# Designing a nanobody against a Pseudomonas ATP-dependent nuclease

The target is an ATP-dependent nuclease from Pseudomonas, possibly just one domain of it.

Target sequence: MKIRKLKIKNFRGVRKLEWSLPKARIFCPIGKGDSSKSTILDAIRYAFHPQWNLTLSDSDFYQCKIDDSISIEVTIGDLVDDFCSLNKYGYYLRGWDRDALELTDEPDDHLENVLTIRFTVEKDLEPKWVVVCDRSPEGIPFEQADRNTVSVGLIVA

Starting nanobody: EVQLLESGGGLVQPGGSLRLSCAASGRTISDLIMAWFRQAPGKERELVSEILSDGSIFYADSVKGRFTISRDNSKNTLYLQMNSLKPEDTAVYYCNAFLLSSSGFAVYWGQGTLVTVSS

The predicted pose of the binder on its target:
């Protein structure tokens, strides 16, 4: 499985970042003292973290503003077949155009099948993982076992 | 390119201790996410413990209070101190690294080291 798109909101030093990844390449935002690279790595790791018991604090919020929810969205491609099953996440499949670096909300035979995972933390400091699309923005739970499958199944570009 | 080499596995009695080592080469480990995973026979590989790139540490509930993850940047080595070992800790233990490079995200795995907890 590979990362296609990343969106980070209100996480540590990052107010807003949107990245479309060509060839598994990342354009890091300007890191003053390298904190931006660490923030991006940890954001991705949280989005697939296989355990619910993450400890978040006010310092993980942008400027410690806990009223501005943390949101990390990761769009993954090169999916395992099991994730595409209708009894799992098949209704949430989206289309990715590798040439245009564009995400469409509907799957298409000419586009790569992808899923978008949203990790959120609100002021209650409770992490939530959902599979989302624009058709169903509230999403469904992204199960702990499937987060482990992504953590194990991420590959070098 | 990063290479990861695990060592320190073996046969140990219940209640015993082992220390696993993961020697990294090709890059310093201070800027990486590094983790220990394990795979028991007939089971999926699962996260045991990790150090995030900000230095935050995670433990799976099954090992919390018994295992300690650490790293020594001067030796470029990740450790897992395993205490109060149980038969259910029997698995192949894998070192994992996650990093940003100029070409994108990169993920590296070691070859694994076998831990057997048995009387």

All structures and outcomes here are computational predictions about the interface, not measurements.

## CDR2 and the neighbouring loops

Trial 1 makes L52E in the binder (numbering is sequential along each chain), and predicted binding drops sharply. Leu52, in CDR2, rests against the target's Asp42, Arg45 and Tyr46, whereas the variant cannot be placed reliably. Glutamate probably sacrifices nonpolar packing while bringing a negative charge close to Asp42. The starting design remains the incumbent, meaning the best so far.

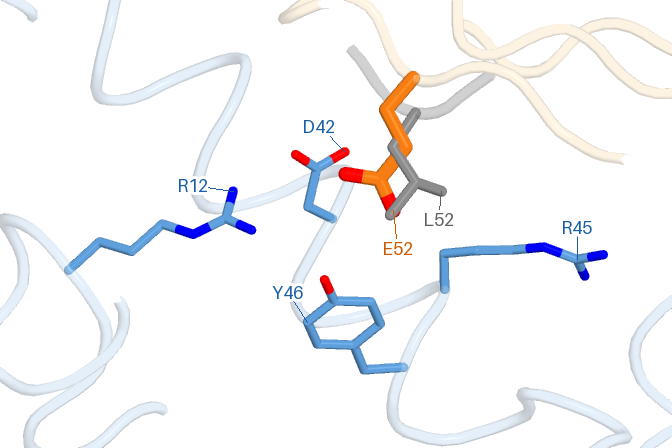
L52E laid onto the earlier pose, with the old side chain gray, the new one orange, and target Arg12, Asp42, Arg45 and Tyr46 blue. Each close-up shows one of several predicted models, with close polar atoms joined by dashes; the text counts only contacts that most of the models share.

Trial 2 pairs L99R with L100R in CDR3. Next to the incumbent, this variant is predicted to bind far worse. Leu99 only grazes target Leu41, but Leu100 lies against target Ile26, Lys37 and Leu41. With the arginines, no dependable complex emerges. A greasy patch bordered by lysine seems a poor home for positive charge, though neither mutation is tested alone.

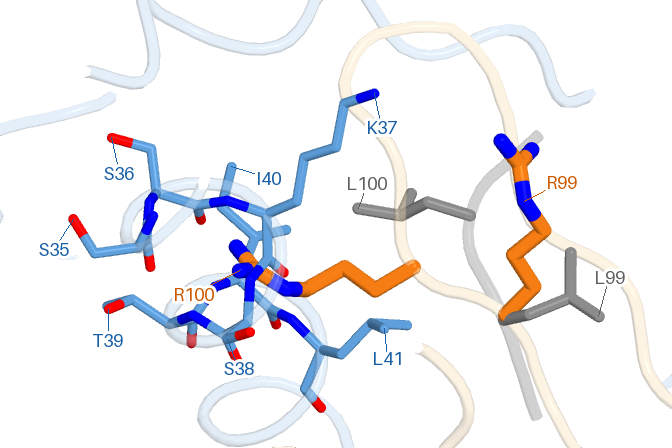
L99R and L100R laid onto the earlier pose, beside target residues Ser35 through Leu41.

Trial 3 is S56K in CDR2, and the computed verdict is a roughly equivalent binder. Ser56 has no consistent partner. Lysine forms a salt bridge with target Asp60 and a hydrogen bond to the backbone of target Thr55, but also approaches target Arg12, whose repulsion may cancel the gain. The incumbent stays.

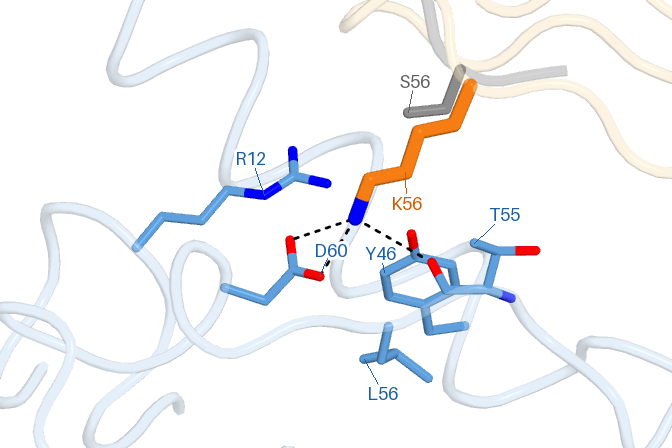
S56K with target Arg12, Thr55 and Asp60.

Trial 4 combines I33A in CDR1 with D54Y in CDR2, and predicted affinity is compromised. Ile33 sits against target Leu41 and Arg45, while alanine hardly reaches that helix. Tyr54 still lies along target Arg12, but gives up aspartate's salt bridge to it, along with the repulsion from target Asp42. Lost packing at position 33 is a plausible cause, although the tyrosine could contribute.

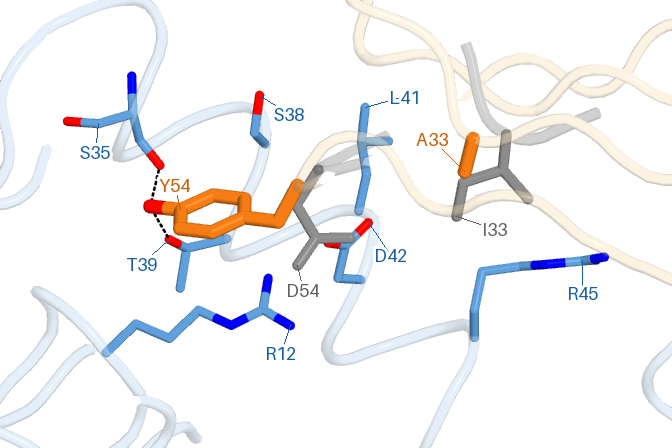
I33A and D54Y with target Arg12, Leu41, Asp42 and Arg45.

Trial 5 introduces L52G and S53D, and modelled binding goes far down. Glycine abandons the packing of Leu52. Ser53 hydrogen-bonds to target Asp42 and the backbone of target Ser38, whereas Asp53 pairs with target Lys37 in a shifted pose. Binder Ile33, Leu47 and Glu50 lose packing too, so the new salt bridge appears to be poor compensation for the original fit.

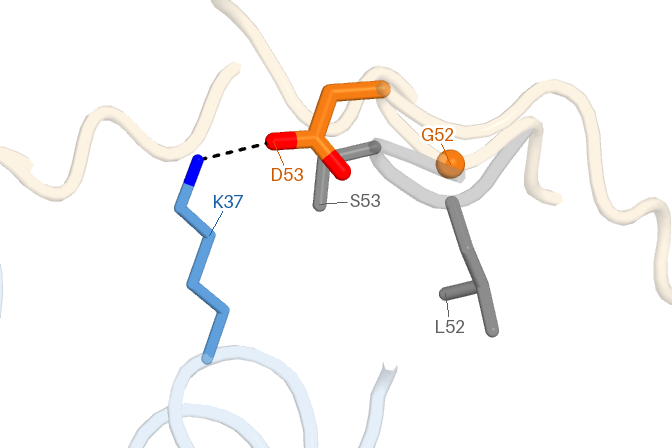
L52G and S53D with target Lys37, the old binder laid onto the new pose.

## The Arg12 edge and the CDR3 patch

Trial 6 pairs D54Y with F105M, and the variant is expected to bind worse than the incumbent. Tyr54 again touches target Arg12 without a salt bridge. In CDR3, Phe105 spreads over the target's Ile3, Leu21, Ile26, Ile40, Leu41 and Ile44, of which methionine keeps only Ile3, Leu21 and Ile44. Thinner coverage may matter, but its effect cannot be separated from the tyrosine's.

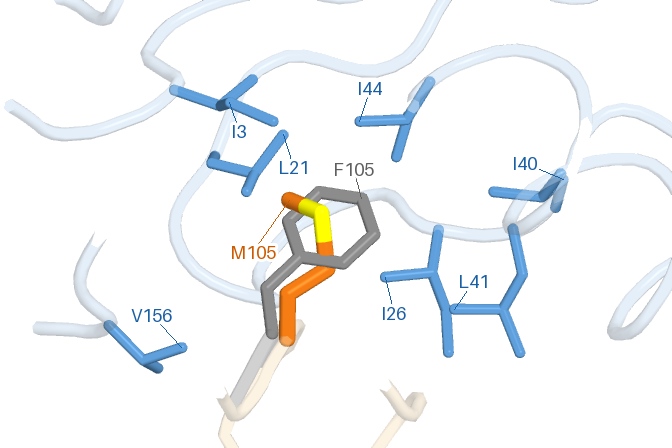
F105M with target Ile3, Leu21, Ile26, Ile40, Leu41 and Ile44.

Trial 7 brings D54I and F58N to CDR2, and the predicted verdict is an improved binder. Ile54 leans on target Arg12, dropping both the salt bridge and the negative charge near target Asp42. Asn58 keeps the phenylalanine's contact with target His49 but not with target Gln51, which now hydrogen-bonds to the backbone of binder Tyr59. Relief of repulsion may help, yet both D54Y variants also remove that charge, so side-chain shape or the accompanying mutations probably matter. Both mutations carry forward.

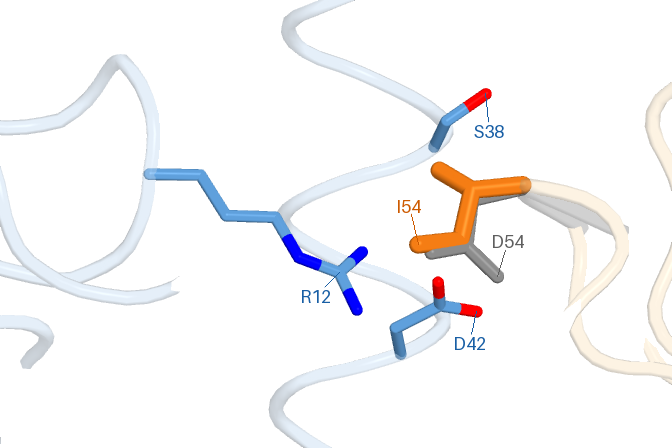
D54I with target Arg12, Ser38 and Asp42.

Trial 8 adds S56K, L100W and F105L, and computed affinity improves. In the incumbent, Leu100 touches target Lys37 and Leu41. Tryptophan keeps those, reaches target Trp19, Cys28 and Ile40, and hydrogen-bonds to the Lys37 backbone. Leu105 covers less than phenylalanine, retaining target Trp19 and Val156, while Lys56 again engages target Thr55 and Asp60. Since S56K alone is neutral in the starting design, one reading is that aromatic bulk works better at position 100 than at 105, though this is not isolated. All three mutations enter the incumbent.

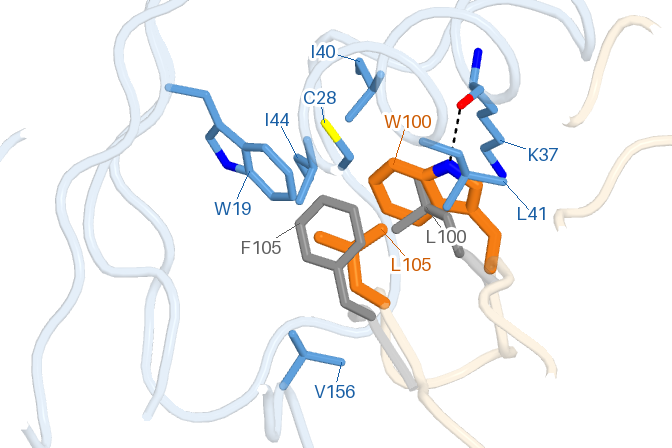
L100W and F105L with target Trp19, Cys28, Lys37, Ile40, Leu41 and Val156.

Trial 9 makes L52V, I54M and V107T, and predicted binding goes down. Valine keeps the leucine's contact with target Asp42 but falls short of target Arg45 and Tyr46. Met54 still meets target Arg12, and CDR3 position 107 is marginal either way. The shorter side chain at 52 is the likeliest culprit.

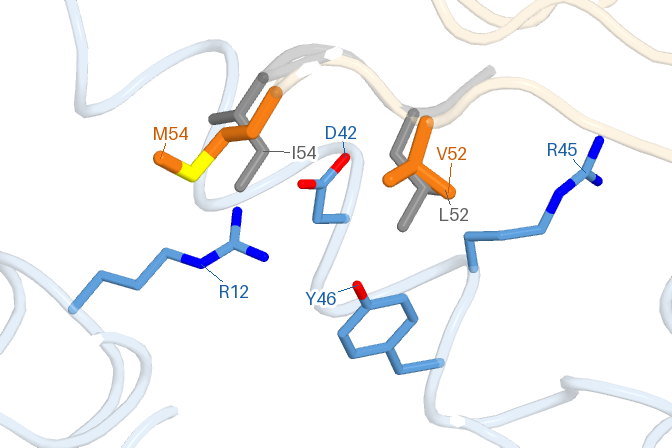
L52V and I54M with target Arg12, Asp42, Arg45 and Tyr46.

Trial 10 combines D31N in CDR1 with S103Q and L105A in CDR3, giving a variant modelled to bind far worse than the incumbent. Positions 31 and 103 only skim the target before and after. Ala105 keeps target Val156 and gains a backbone hydrogen bond with target Ala157, but loses target Trp19. Farther away, binder Leu52 leaves target Asp42, and binder Lys56 loses its salt bridge, suggesting a disturbance that extends into CDR2.

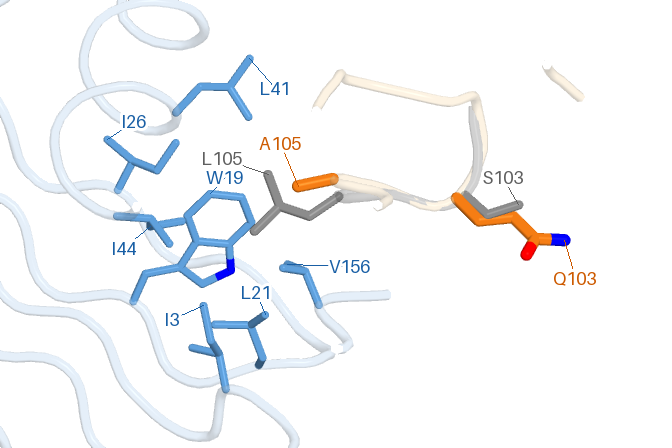
S103Q and L105A with target Trp19, Ile26 and Val156.

## Around the target's Arg45 and His49

Trial 11 is E50D alone, in CDR2, and the modelled verdict is a better binder. Both acids form a salt bridge with target Arg45, and both touch and hydrogen-bond to target His49. Binder Tyr59 and Asp61 actually lose hydrogen bonds, so the contacts do not explain the gain. Perhaps the shorter side chain costs less to hold in place. Asp50 carries forward.

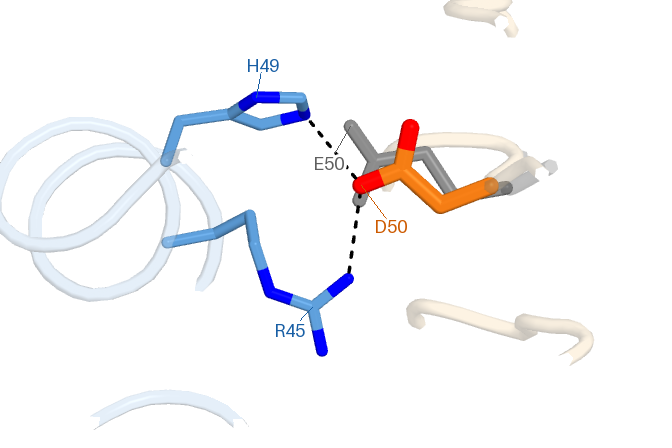
E50D with target Arg45 and His49.

Trial 12 changes the end of CDR2 with I57G, N58G and Y59F, and expected affinity suffers. Position 57 remains peripheral, Gly58 loses the asparagine's packing against target His49, and position 59 trades a glancing contact with target Gln51 for a backbone hydrogen bond to target Asn53. Binder Leu52 and Ser53 also lose contacts, so the adjacent glycines may loosen the loop.

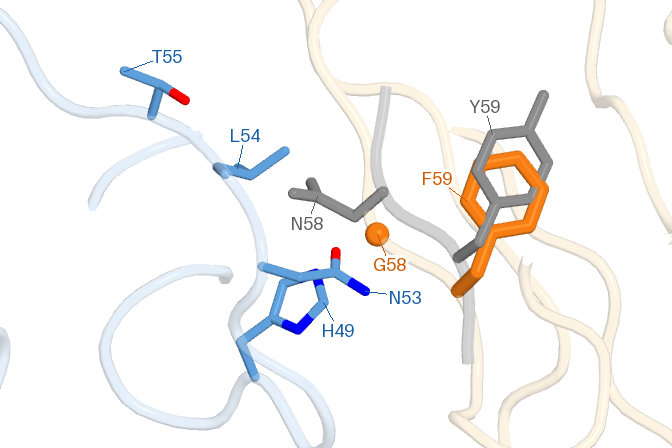
N58G and Y59F with target His49, Asn53, Leu54 and Thr55.

## CDR3 along the target helix

Trial 13 puts N96F and A106G into CDR3, and computed binding falls steeply. Asn96 only brushes target Arg45, as Ala106 does target Val156, yet the variant finds no convincing placement. Such light contacts cannot account for that. Crowding by phenylalanine or extra flexibility from glycine might.

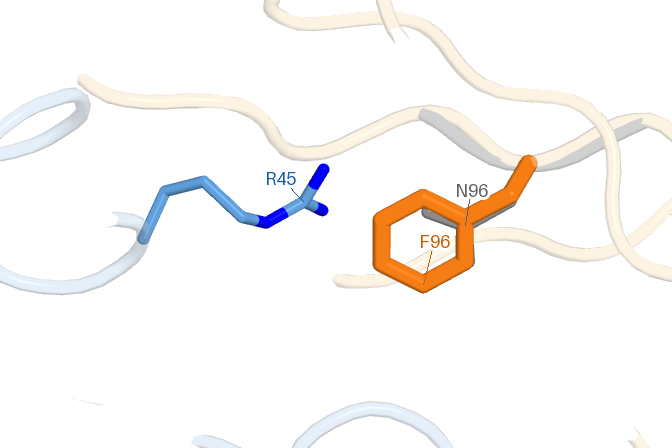
N96F laid onto the earlier pose, beside target Arg45.

Trial 14 combines S53G, Y59L and F98E, and the variant is predicted to bind far worse than the incumbent. Tyr59 is peripheral, but Ser53 hydrogen-bonds to target Ser38 and Asp42, and Phe98 covers target Leu41, Ile44 and Val156. No reliable pose remains. Removing the serine hydroxyl and putting an acid on a nonpolar surface could each be costly.

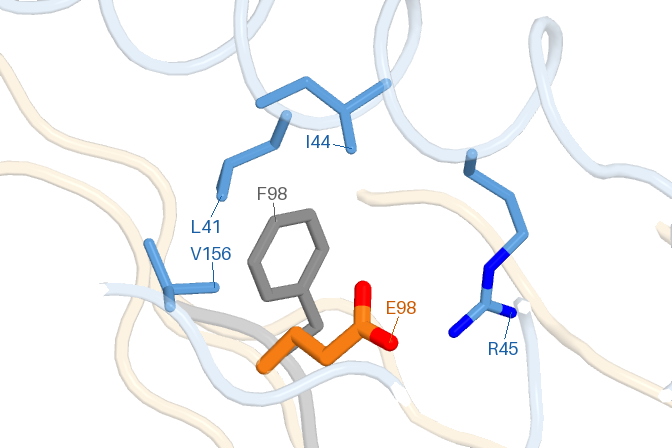
F98E laid onto the earlier pose, with target Leu41, Ile44, Arg45 and Val156.

Trial 15 makes I33M, N58L and W100M, and the computed verdict is a badly impaired binder. Met33 keeps the isoleucine's partners, and Leu58 touches target Leu54 as well as His49. Met100 covers much of the tryptophan's patch but lacks its hydrogen bond to the backbone of target Lys37. Binder Ser53 also loses its bond to target Ser38, and binder Lys56 its bridge to target Asp60. With packing largely preserved, these polar losses may explain the drop.

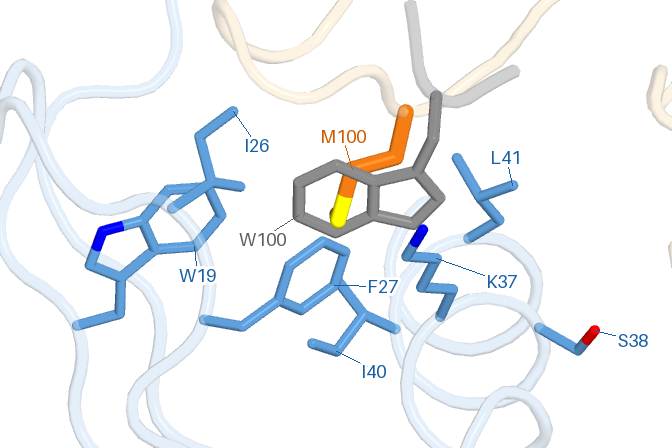
W100M with target Trp19, Ile26, Phe27, Lys37, Ile40 and Leu41.

Trial 16 is L105R, and predicted affinity is severely compromised. Leu105 rests only on target Val156 in the incumbent, yet the arginine variant cannot be positioned with confidence. The surroundings are hydrophobic and probably cannot accommodate a long, charged side chain.

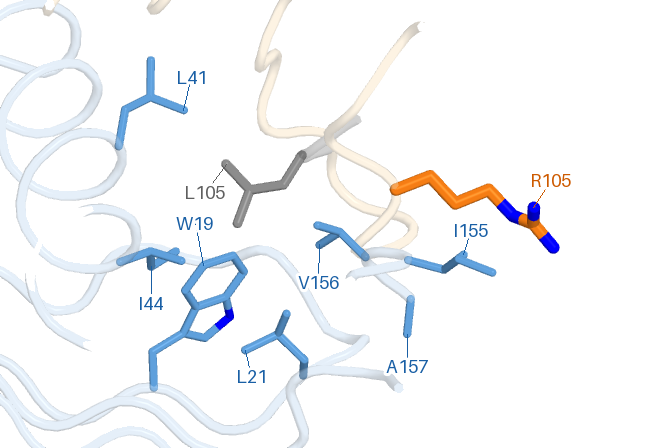
L105R laid onto the earlier pose, with target Trp19, Leu21, Leu41, Ile44 and Val156.

## The whole interface

The best design comes from trial 11 and carries E50D, D54I, S56K, F58N, L100W and F105L. It is predicted to bind far better than the start, with a confidently modelled interface.

Final sequence: EVQLLESGGGLVQPGGSLRLSCAASGRTISDLIMAWFRQAPGKERELVSDILSIGKINYADSVKGRFTISRDNSKNTLYLQMNSLKPEDTAVYYCNAFLWSSSGLAVYWGQGTLVTVSS

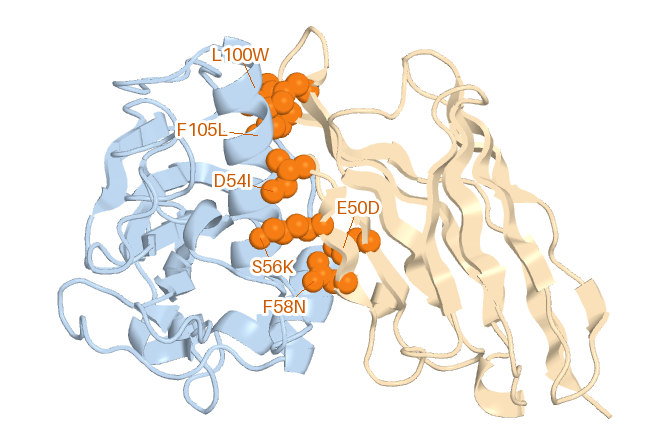
The final complex, with the target pale blue, the binder pale orange, and side chains that differ from the start as orange spheres.

In CDR3, the predictions favor nonpolar side chains over the target's Trp19, Ile40, Leu41, Ile44 and Val156. The binder supplies Phe98, Leu105 and Trp100, whose ring offers both broad packing and a hydrogen bond. Along the target's helix, they favor keeping binder Ile33 and Leu52 for packing and Ser53 for its bonds to target Ser38 and Asp42.

Elsewhere in CDR2, they favor a short acid at 50 facing target Arg45 and His49, the only gain traced to a single mutation. Binder Ile54 against target Arg12, Lys56 toward target Asp60 and Asn58 on target His49 are supported only in combination. The binder's framework residues Phe37, Arg45 and Trp109 cover target Val152 but remain untested.

The predictions argue against charge at binder positions 52, 98, 100 and 105, most directly at 52 and 105. Combinations that shrink packing residues to alanine, put glycine in the loops or add bulk at 96 also fare poorly.